# Mutating a minibinder against Hypoxic response protein 1

The target is Hypoxic response protein 1 from Rhizobiaceae.

Target sequence: MSVKAILNEKGRNVVTVGPRMTVQQAAVLLRDNHIGAVIIIDADDQIAGILTERDIVAAIAKHGAACLEKPVSAVMWQNVYCCTEDMSVDTLMEMMSKLRARHLPVETNGHLAGIISIGDVIKHHIRAMEQEAEHIKAYIAG

Starting binder sequence: STHAERMSEFIDLMVMQNAGNPDEEEIGLGKRLAKLLKEYNPEAFAAYMASADEESRRIVRSLLQ

Here is the predicted structure of the unmutated complex.
């Protein structure tokens, strides 16, 4: 079971923004797209950071509402680690746990290919476990 | 690796997802996963609960109702 399988199930859409977008604008994008994170891409098309809903809440709690007018580059998480499509889900889970990362970008051949959240991993495994249970029940009943 | 061999990693991620102030979807996914994991391998689940810290146990108990 691989990262590719999760991407194929959830889709590959990822919202990217420039570093000068305001925190408020990023919050609107997160809400309107029903997503938990955006990826900040610099002028050289390199991943510059990640900004999550939790990061925005934390920034407001720590620095007040004035942070909403600041660029995302002022509040984003800069130590971004990527996973790959060929990575096993077991390795992905270890990576998320060790890094305390709720979202990881997926990189393929030097390009951003998507993003995976803990929620995506959980949904994928719930589906797999339920399908396995129904398959076993059907086998036993026949 | 199998789901049984990764029980502690699944529960740790579920706890991470449901720590702090989870939304309704996060809570719902956590409740469903906790029930499935406990049904799938109750011995491994019990072993995790016996060794987990108090906050993790509290979150898991909340998800199990």
């Amino acid at each position: 079971m691989s990262v590719k399988a999760i991407l194929n199930e959830k889709g590959r859409n990822v919202v990217t923004v420039g570093p000068r977008m305001t925190v408020q604008q990023a919050a609107v994008l997160l809400r309107d797209n029903h997503i938990g994170a955006v990826i900040i891409i610099d002028a050289d098309d390199q991943i510059a950071g990640i900004l999550t809903e939790r990061d925005i809440v934390a920034a407001i709690a720590k620095h007040g509402a004035a942070c909403l007018e600041k660029p995302v580059s002022a509040v984003m998480w800069q130590n971004v680690y990527c996973c790959t499509e060929d990575m096993s889900v077991d390795t992905l889970m270890e990576m998320m746990s060790k890094l305390r990362a709720r979202h990881l970008p997926v990189e393929t051949n030097g390009h951003l290919a998507g993003i995976i959240s803990i929620g995506d991993v959980i949904k994928h495994h719930i589906r797999a476990m339920e399908q396995e249970a129904e398959h076993i029940k059907a086998y036993i009943a026949g | 690796s199998t789901h049984a061999e990764r029980m502690s990693e699944f529960i740790d991620l579920m706890v991470m997802q449901n720590a702090g102030n989870p939304d309704e979807e996060e809570i719902g996914l956590g409740k469903r996963l906790a029930k499935l994991l406990k049904e799938y391998n109750p011995e491994a689940f019990a072993a995790y609960m016996a060794s987990a810290d108090e906050e993790s146990r509290r979150i898991v108990r909340s998800l199990l109702q």

Every structure and binding outcome here is a computed prediction, and none has been measured.

## Step 1: L13V and L36V

Binder L13, in helix 1, rests against target M93, M96, S97 and I118. Binder L36, in helix 2, meets target I126, M129 and E130. With both shortened to valine, is the variant predicted to be the better binder?

Prediction: No, it is predicted to be worse, so the starting design remains the running best. V13 touches only target I118 and I122, and V36 only M129. Valine probably lacks the reach to cover these largely hydrophobic patches, although the cost cannot be assigned to either mutation alone.

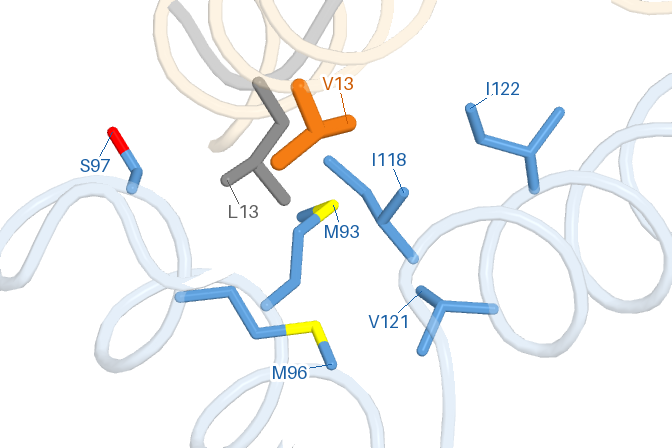
L13V, with the old side chain gray, the new one orange, and target residues including M93, M96 and I118 blue. Throughout, dashed lines are the polar contacts of just the one model drawn; the text follows the consensus of the predictions, so the two can differ.

## Step 2: M16T and L36F

Binder M16, in helix 1, lies against target R100 and I118 and forms a backbone hydrogen bond with R102. It becomes threonine, while binder L36, beside target I126, M129 and E130, becomes phenylalanine. Does the modelled variant hold onto the target as well as before?

Prediction: No, it is expected to hold on far less well. The binder cannot be placed reliably, so its new contacts are unknown. Threonine is short and poorly suited to helices, and phenylalanine may crowd its neighbours; either could be responsible.

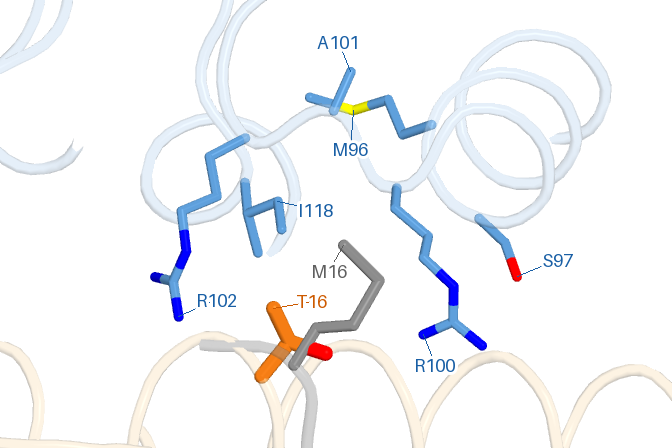
M16T beside target R100, A101, R102 and I118.

## Step 3: L13W and L36F

Aromatic rings replace two binder leucines: L13, which contacts target M93, M96, S97 and I118, and L36, which contacts target I126, M129 and E130. Would this variant be expected to bind less well than the running best?

Prediction: Yes, far less well. Again no trustworthy arrangement of the complex emerges. Tryptophan may be too large for the space around position 13, but L36F is shared with step 2 and could account for both results.

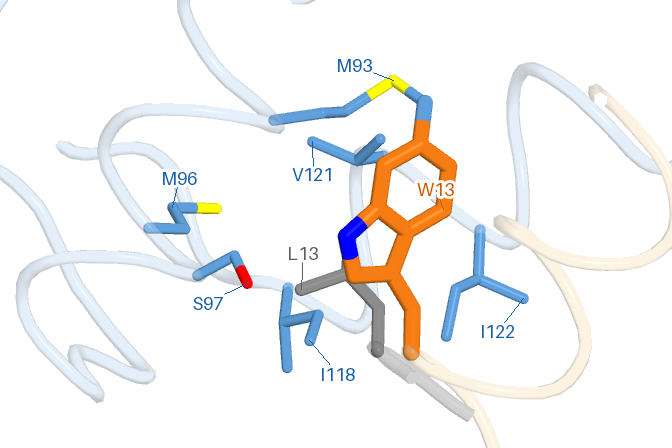
L13W among target M93, M96, I118 and V121.

## Step 4: M16Y

Binder M16, which touches target R100 and I118 and has a backbone hydrogen bond with R102, becomes tyrosine. Does this make the predicted binder better or worse?

Prediction: A worse binder. Y16 keeps those contacts, leans on target R102 and adds a hydrogen bond to the backbone of R100. Elsewhere, binder R6 loses its packing against target D90. The local contacts do not explain the decline, though flexible methionine may fit here more easily than a rigid ring.

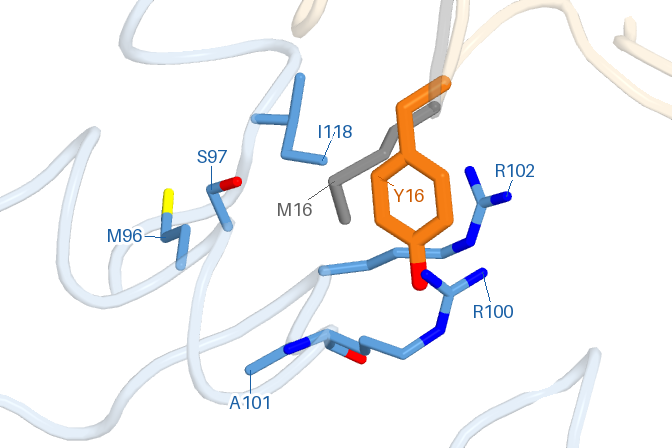
M16Y with target R100, R102 and I118.

## Step 5: L33M

Binder L33, in helix 2, sits against target I122 and I126. How is predicted binding affected by a change to methionine?

Prediction: It hardly is, and the starting design stays the running best. M33 keeps both contacts and also reaches target H125. The two hydrophobic side chains are similar in size and seem to serve this patch equally well.

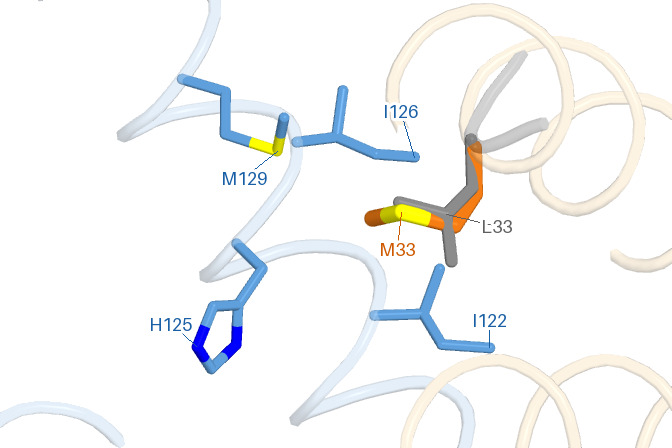
L33M near target I122, H125, I126 and M129.

## Step 6: E9N and N41E

Binder E9, in helix 1, lies against target E94, another glutamate. Binder N41, in a loop, has no consistent contact with the target. Is the variant with E9N and N41E predicted to be the better binder?

Prediction: Yes, it is predicted to be far better, and both mutations enter the running best. N9 lightly brushes target M93, E94 and S97, E41 just reaches target M129, and binder F10 gains contact with target I122. Neutral asparagine plausibly relieves repulsion between two negative charges, but a contribution from N41E cannot be excluded.

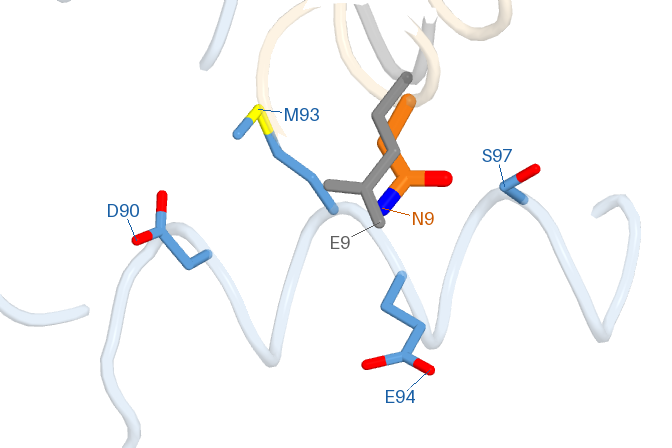
E9N facing target D90, M93, E94 and S97.

## Step 7: M16E and A19Q

Binder M16, against target R100 and I118, becomes glutamate. Binder A19, a loop residue that grazes target R54 and R102, becomes glutamine. Does the modelled variant still hold on as well?

Prediction: No, it is expected to hold on less well. E16 forms a salt bridge with target R102 and retains the backbone bond and the I118 contact, but no longer rests on R100. Q19 stays peripheral, and binder D12 loses a hydrogen bond to target S97. The new charge pair may not repay the loss of methionine's nonpolar packing, although A19Q could also matter.

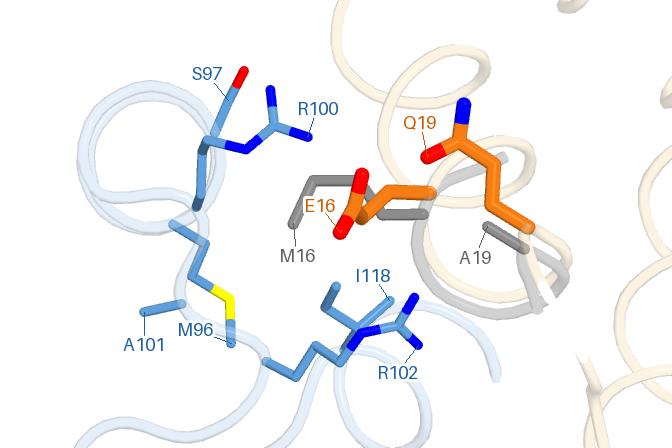
M16E and A19Q with target S97, R100, R102 and I118.

## Step 8: D12H and R32H

Binder D12, in helix 1, has a hydrogen bond to target S97 and a salt bridge to R100. Binder R32, in helix 2, lies on target I126 and pairs with E130. Would histidines at both positions be expected to weaken binding?

Prediction: No, binding is computed to be about the same, and neither mutation is kept. Both salt bridges go, but H12 still bonds to target S97, while H32 touches I126 and hydrogen-bonds to E130. Several other helix 1 contacts shift. The two charge pairs appear dispensable, perhaps because water competes for them.

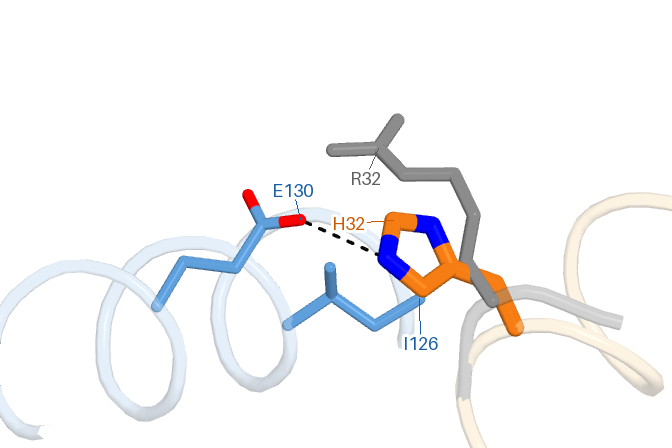
R32H beside target I126 and E130.

## Step 9: F10P and L13F

In binder helix 1, F10 contacts target M93, I122 and H125, and L13 contacts target M93, M96, S97 and I118. Do F10P and L13F make the predicted binder better or worse?

Prediction: A far worse binder. P10 loses target I122, F13 trades S97 for V121 and I122, and binder D12 loses its bond to target S97. Proline lacks the backbone hydrogen that a helix needs and probably distorts this one. The larger ring at position 13 may add strain.

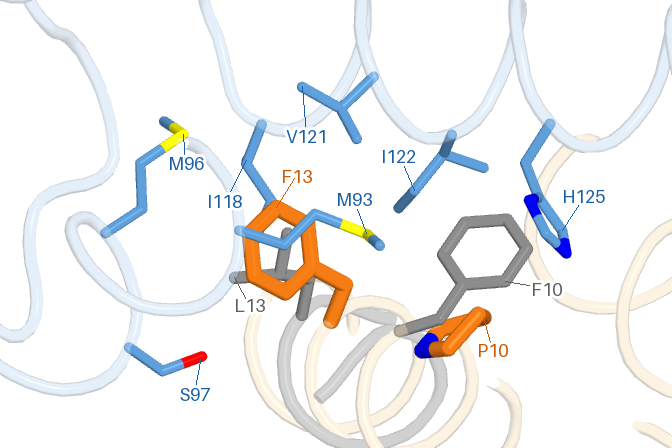
L13F and F10P among target M93, M96, I118, I122 and H125.

## Step 10: F10L

Binder F10, against target M93, I122 and H125, now becomes leucine with no accompanying mutation. How is predicted binding affected?

Prediction: Positively, and F10L joins E9N and N41E in the running best. L10 keeps target M93 and H125 but gives up I122, while binder N9 settles against target M93. The contacts alone do not explain the gain. Leucine is smaller, still hydrophobic and favorable in helices, so it may let helix 1 seat more comfortably.

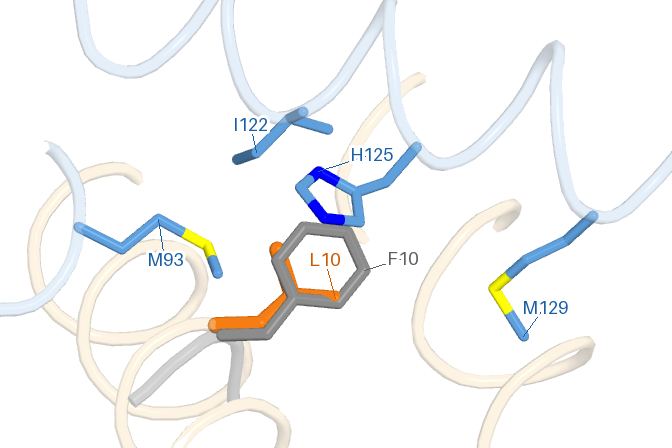
F10L near target M93, I122, H125 and M129.

## Step 11: R6A

Binder R6, early in helix 1, lies against target D90 and forms a salt bridge with it. Is the R6A variant predicted to be the better binder?

Prediction: No, it is predicted to be comparable, and R6 stays. Alanine still touches target D90 but cannot pair with its charge, suggesting that this salt bridge contributes little overall.

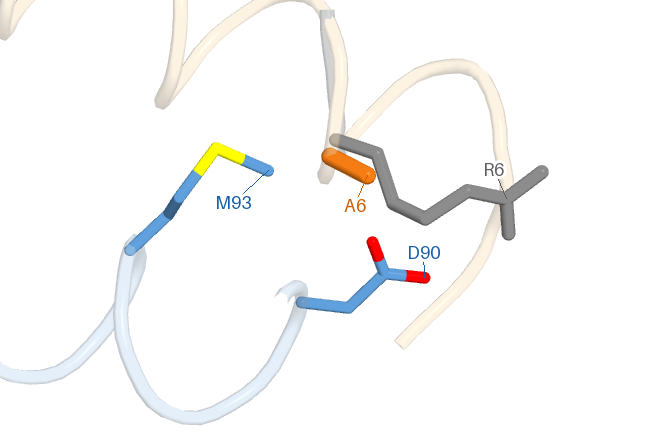
R6A beside target D90 and M93.

## Step 12: M14V and M16W

In binder helix 1, M14 only skims target I122, while M16 meets target R100 and I118 and has a backbone bond to R102. With M14V and M16W, does the modelled binder hold on as well as before?

Prediction: No, its predicted hold is weaker. V14 rests on target I122, and W16 spreads over R100, A101, R102 and I118 but loses the backbone bond. Binder N9 also parts from target M93 and E94, and binder D12 loses its bond to S97. The bulky ring may displace the helix, though valine's poor fit to helices could contribute.

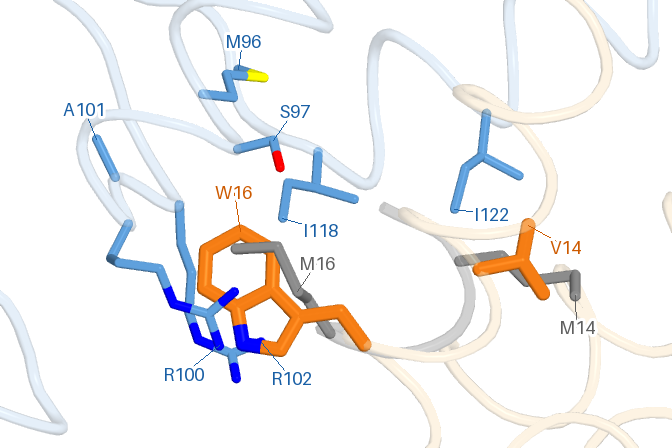
M16W and M14V with target R100, R102, I118 and I122.

## Step 13: L13P and L36V

Binder L13, against target M93, M96, S97 and I118, becomes proline. Binder L36, against target I126, M129 and E130, becomes valine. Would the variant be expected to bind less well than the running best?

Prediction: Yes, far less well. P13 retains only target M93, and V36 only M129. Binder R6 and N9 lose target D90 and E94 respectively, although binder Q17 gains a backbone bond to R102. Step 1 also includes L36V and suffers less, which points to proline disrupting helix 1, but the two steps begin from different designs.

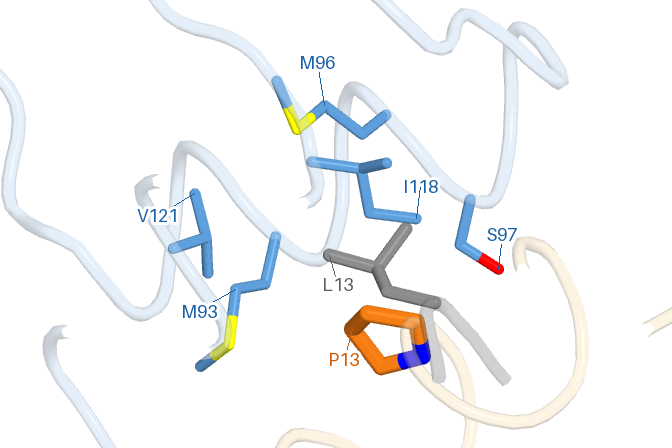
L13P among target M93, M96, S97 and I118.

## Step 14: R32V

Binder R32 touches target I126 and forms a salt bridge with E130. Does valine here make the predicted binder better or worse?

Prediction: Neither; it stays comparable, and R32 is retained. V32 keeps the contact with target I126 without the salt bridge. As in step 8, the charge seems unnecessary.

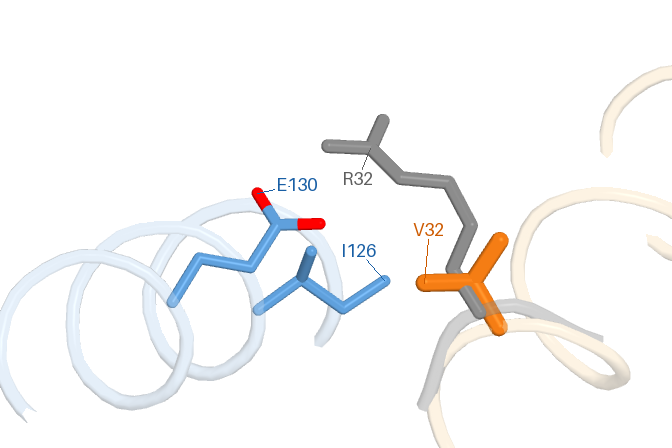
R32V next to target I126 and E130.

## Step 15: Q17H

Binder Q17, in helix 1, lies across target I118 and I122. How is predicted binding affected by histidine in its place?

Prediction: Very little, so the running best is unchanged. H17 keeps both isoleucine contacts and adds target G119. The ring probably covers this surface about as well as glutamine does.

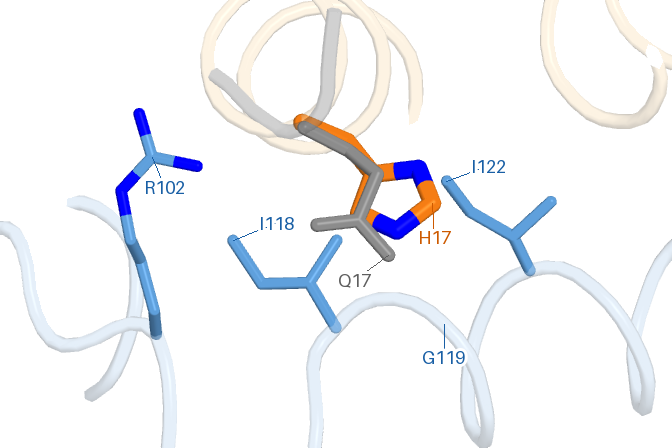
Q17H near target R102, I118, G119 and I122.

## Step 16: Q17M and S62F

Binder Q17, on target I118 and I122, becomes methionine. Binder S62, in helix 4 and without a lasting target contact, becomes phenylalanine. Is this variant predicted to be the better binder?

Prediction: No, it is predicted to be comparable, and neither mutation is carried forward. M17 touches the same two target isoleucines, and F62 finds no regular partner. The added hydrophobicity brings no evident benefit.

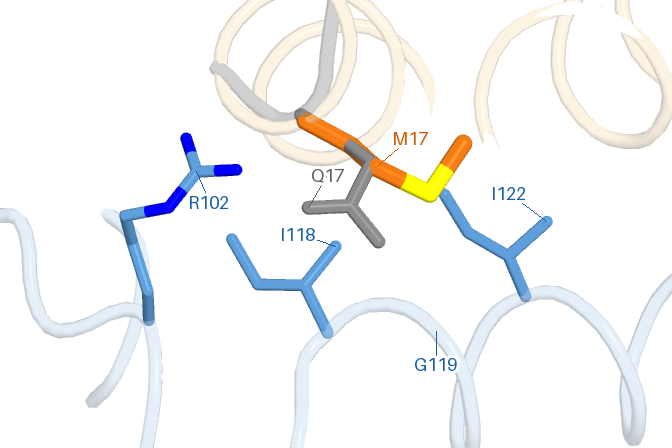
Q17M beside target I118, G119 and I122.

## Step 17: Q17M

Binder Q17, against target I118 and I122, becomes methionine on its own. Does the modelled variant still hold onto the target as well?

Prediction: Yes, it is expected to hold on about as well, and Q17 stays. M17 keeps both contacts and adds a backbone hydrogen bond with target R54. Position 17 appears to accept polar and nonpolar side chains of similar size, and comparison with step 16 suggests that S62F does little.

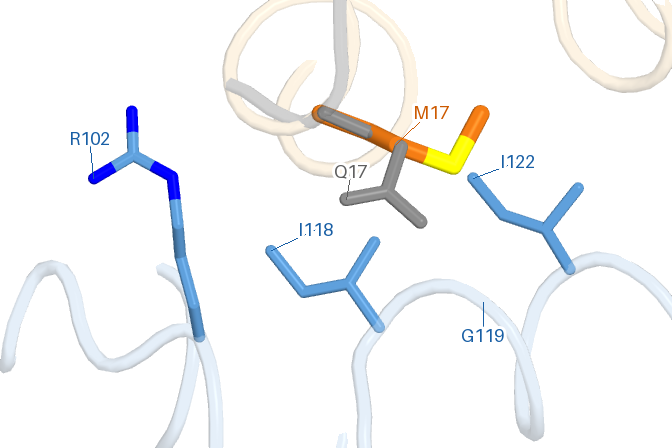
Q17M with target R102, I118, G119 and I122.

## Step 18: A19V and R32D

Binder A19 lightly touches target R54 and R102, while binder R32 lies on target I126 and pairs with E130. Would the variant with A19V and R32D be expected to bind less well than the running best?

Prediction: No, about as well, and neither mutation is adopted. V19 makes a backbone hydrogen bond with target R54. D32 loses the salt bridge and only grazes target I126, and binder Q17 loses target I122. This fits the tolerance already seen at position 32, although A19V could be masking a cost.

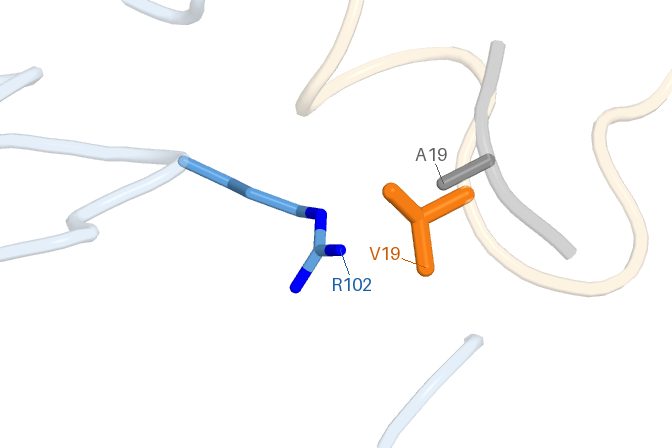
A19V near target R102.

## What this target wants from a binder

The best design overall comes from step 10. It carries E9N, F10L and N41E and is predicted to bind far better than the start.

Final binder sequence: STHAERMSNLIDLMVMQNAGNPDEEEIGLGKRLAKLLKEYEPEAFAAYMASADEESRRIVRSLLQ

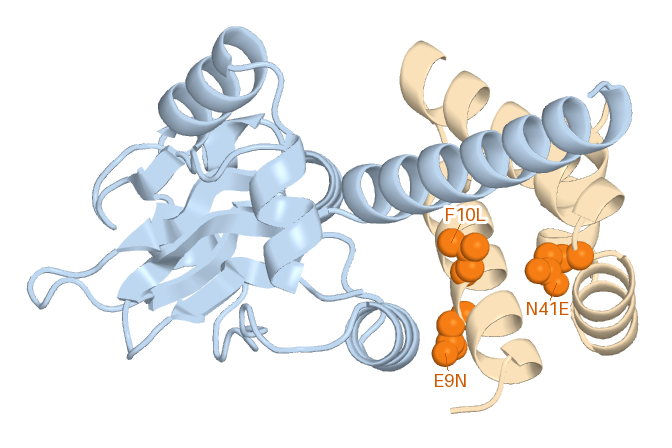
The final complex, with the target pale blue, the binder pale orange and the side chains that differ from the start as orange spheres.

The predictions favor medium-sized hydrophobic side chains along binder helix 1: L10 against target M93 and H125, L13 against M93, M96, S97 and I118, and M16 against R100 and I118, with its backbone bond to R102. Single mutations support leucine over phenylalanine at position 10 and methionine over tyrosine at 16. They also favor neutral asparagine at position 9, opposite target E94, though that gain is seen only together with N41E.

On binder helix 2, L29, L33, L36 and L37 cover the target surface around I122, I126 and M129, and methionine serves about as well at 33. Binder E25 pairs with target K123 and binder Y40 rests on target A133, but neither is varied. The salt bridges from binder positions 6, 12 and 32 look optional, and position 17 accepts glutamine, histidine or methionine.

The predictions argue against a negative charge facing target E94, proline in helix 1, and replacing binder L13, M16 or L36. Every variant that alters one of those three is predicted to bind less well, even when it gains contacts, although positions 13 and 36 are only ever changed alongside another mutation.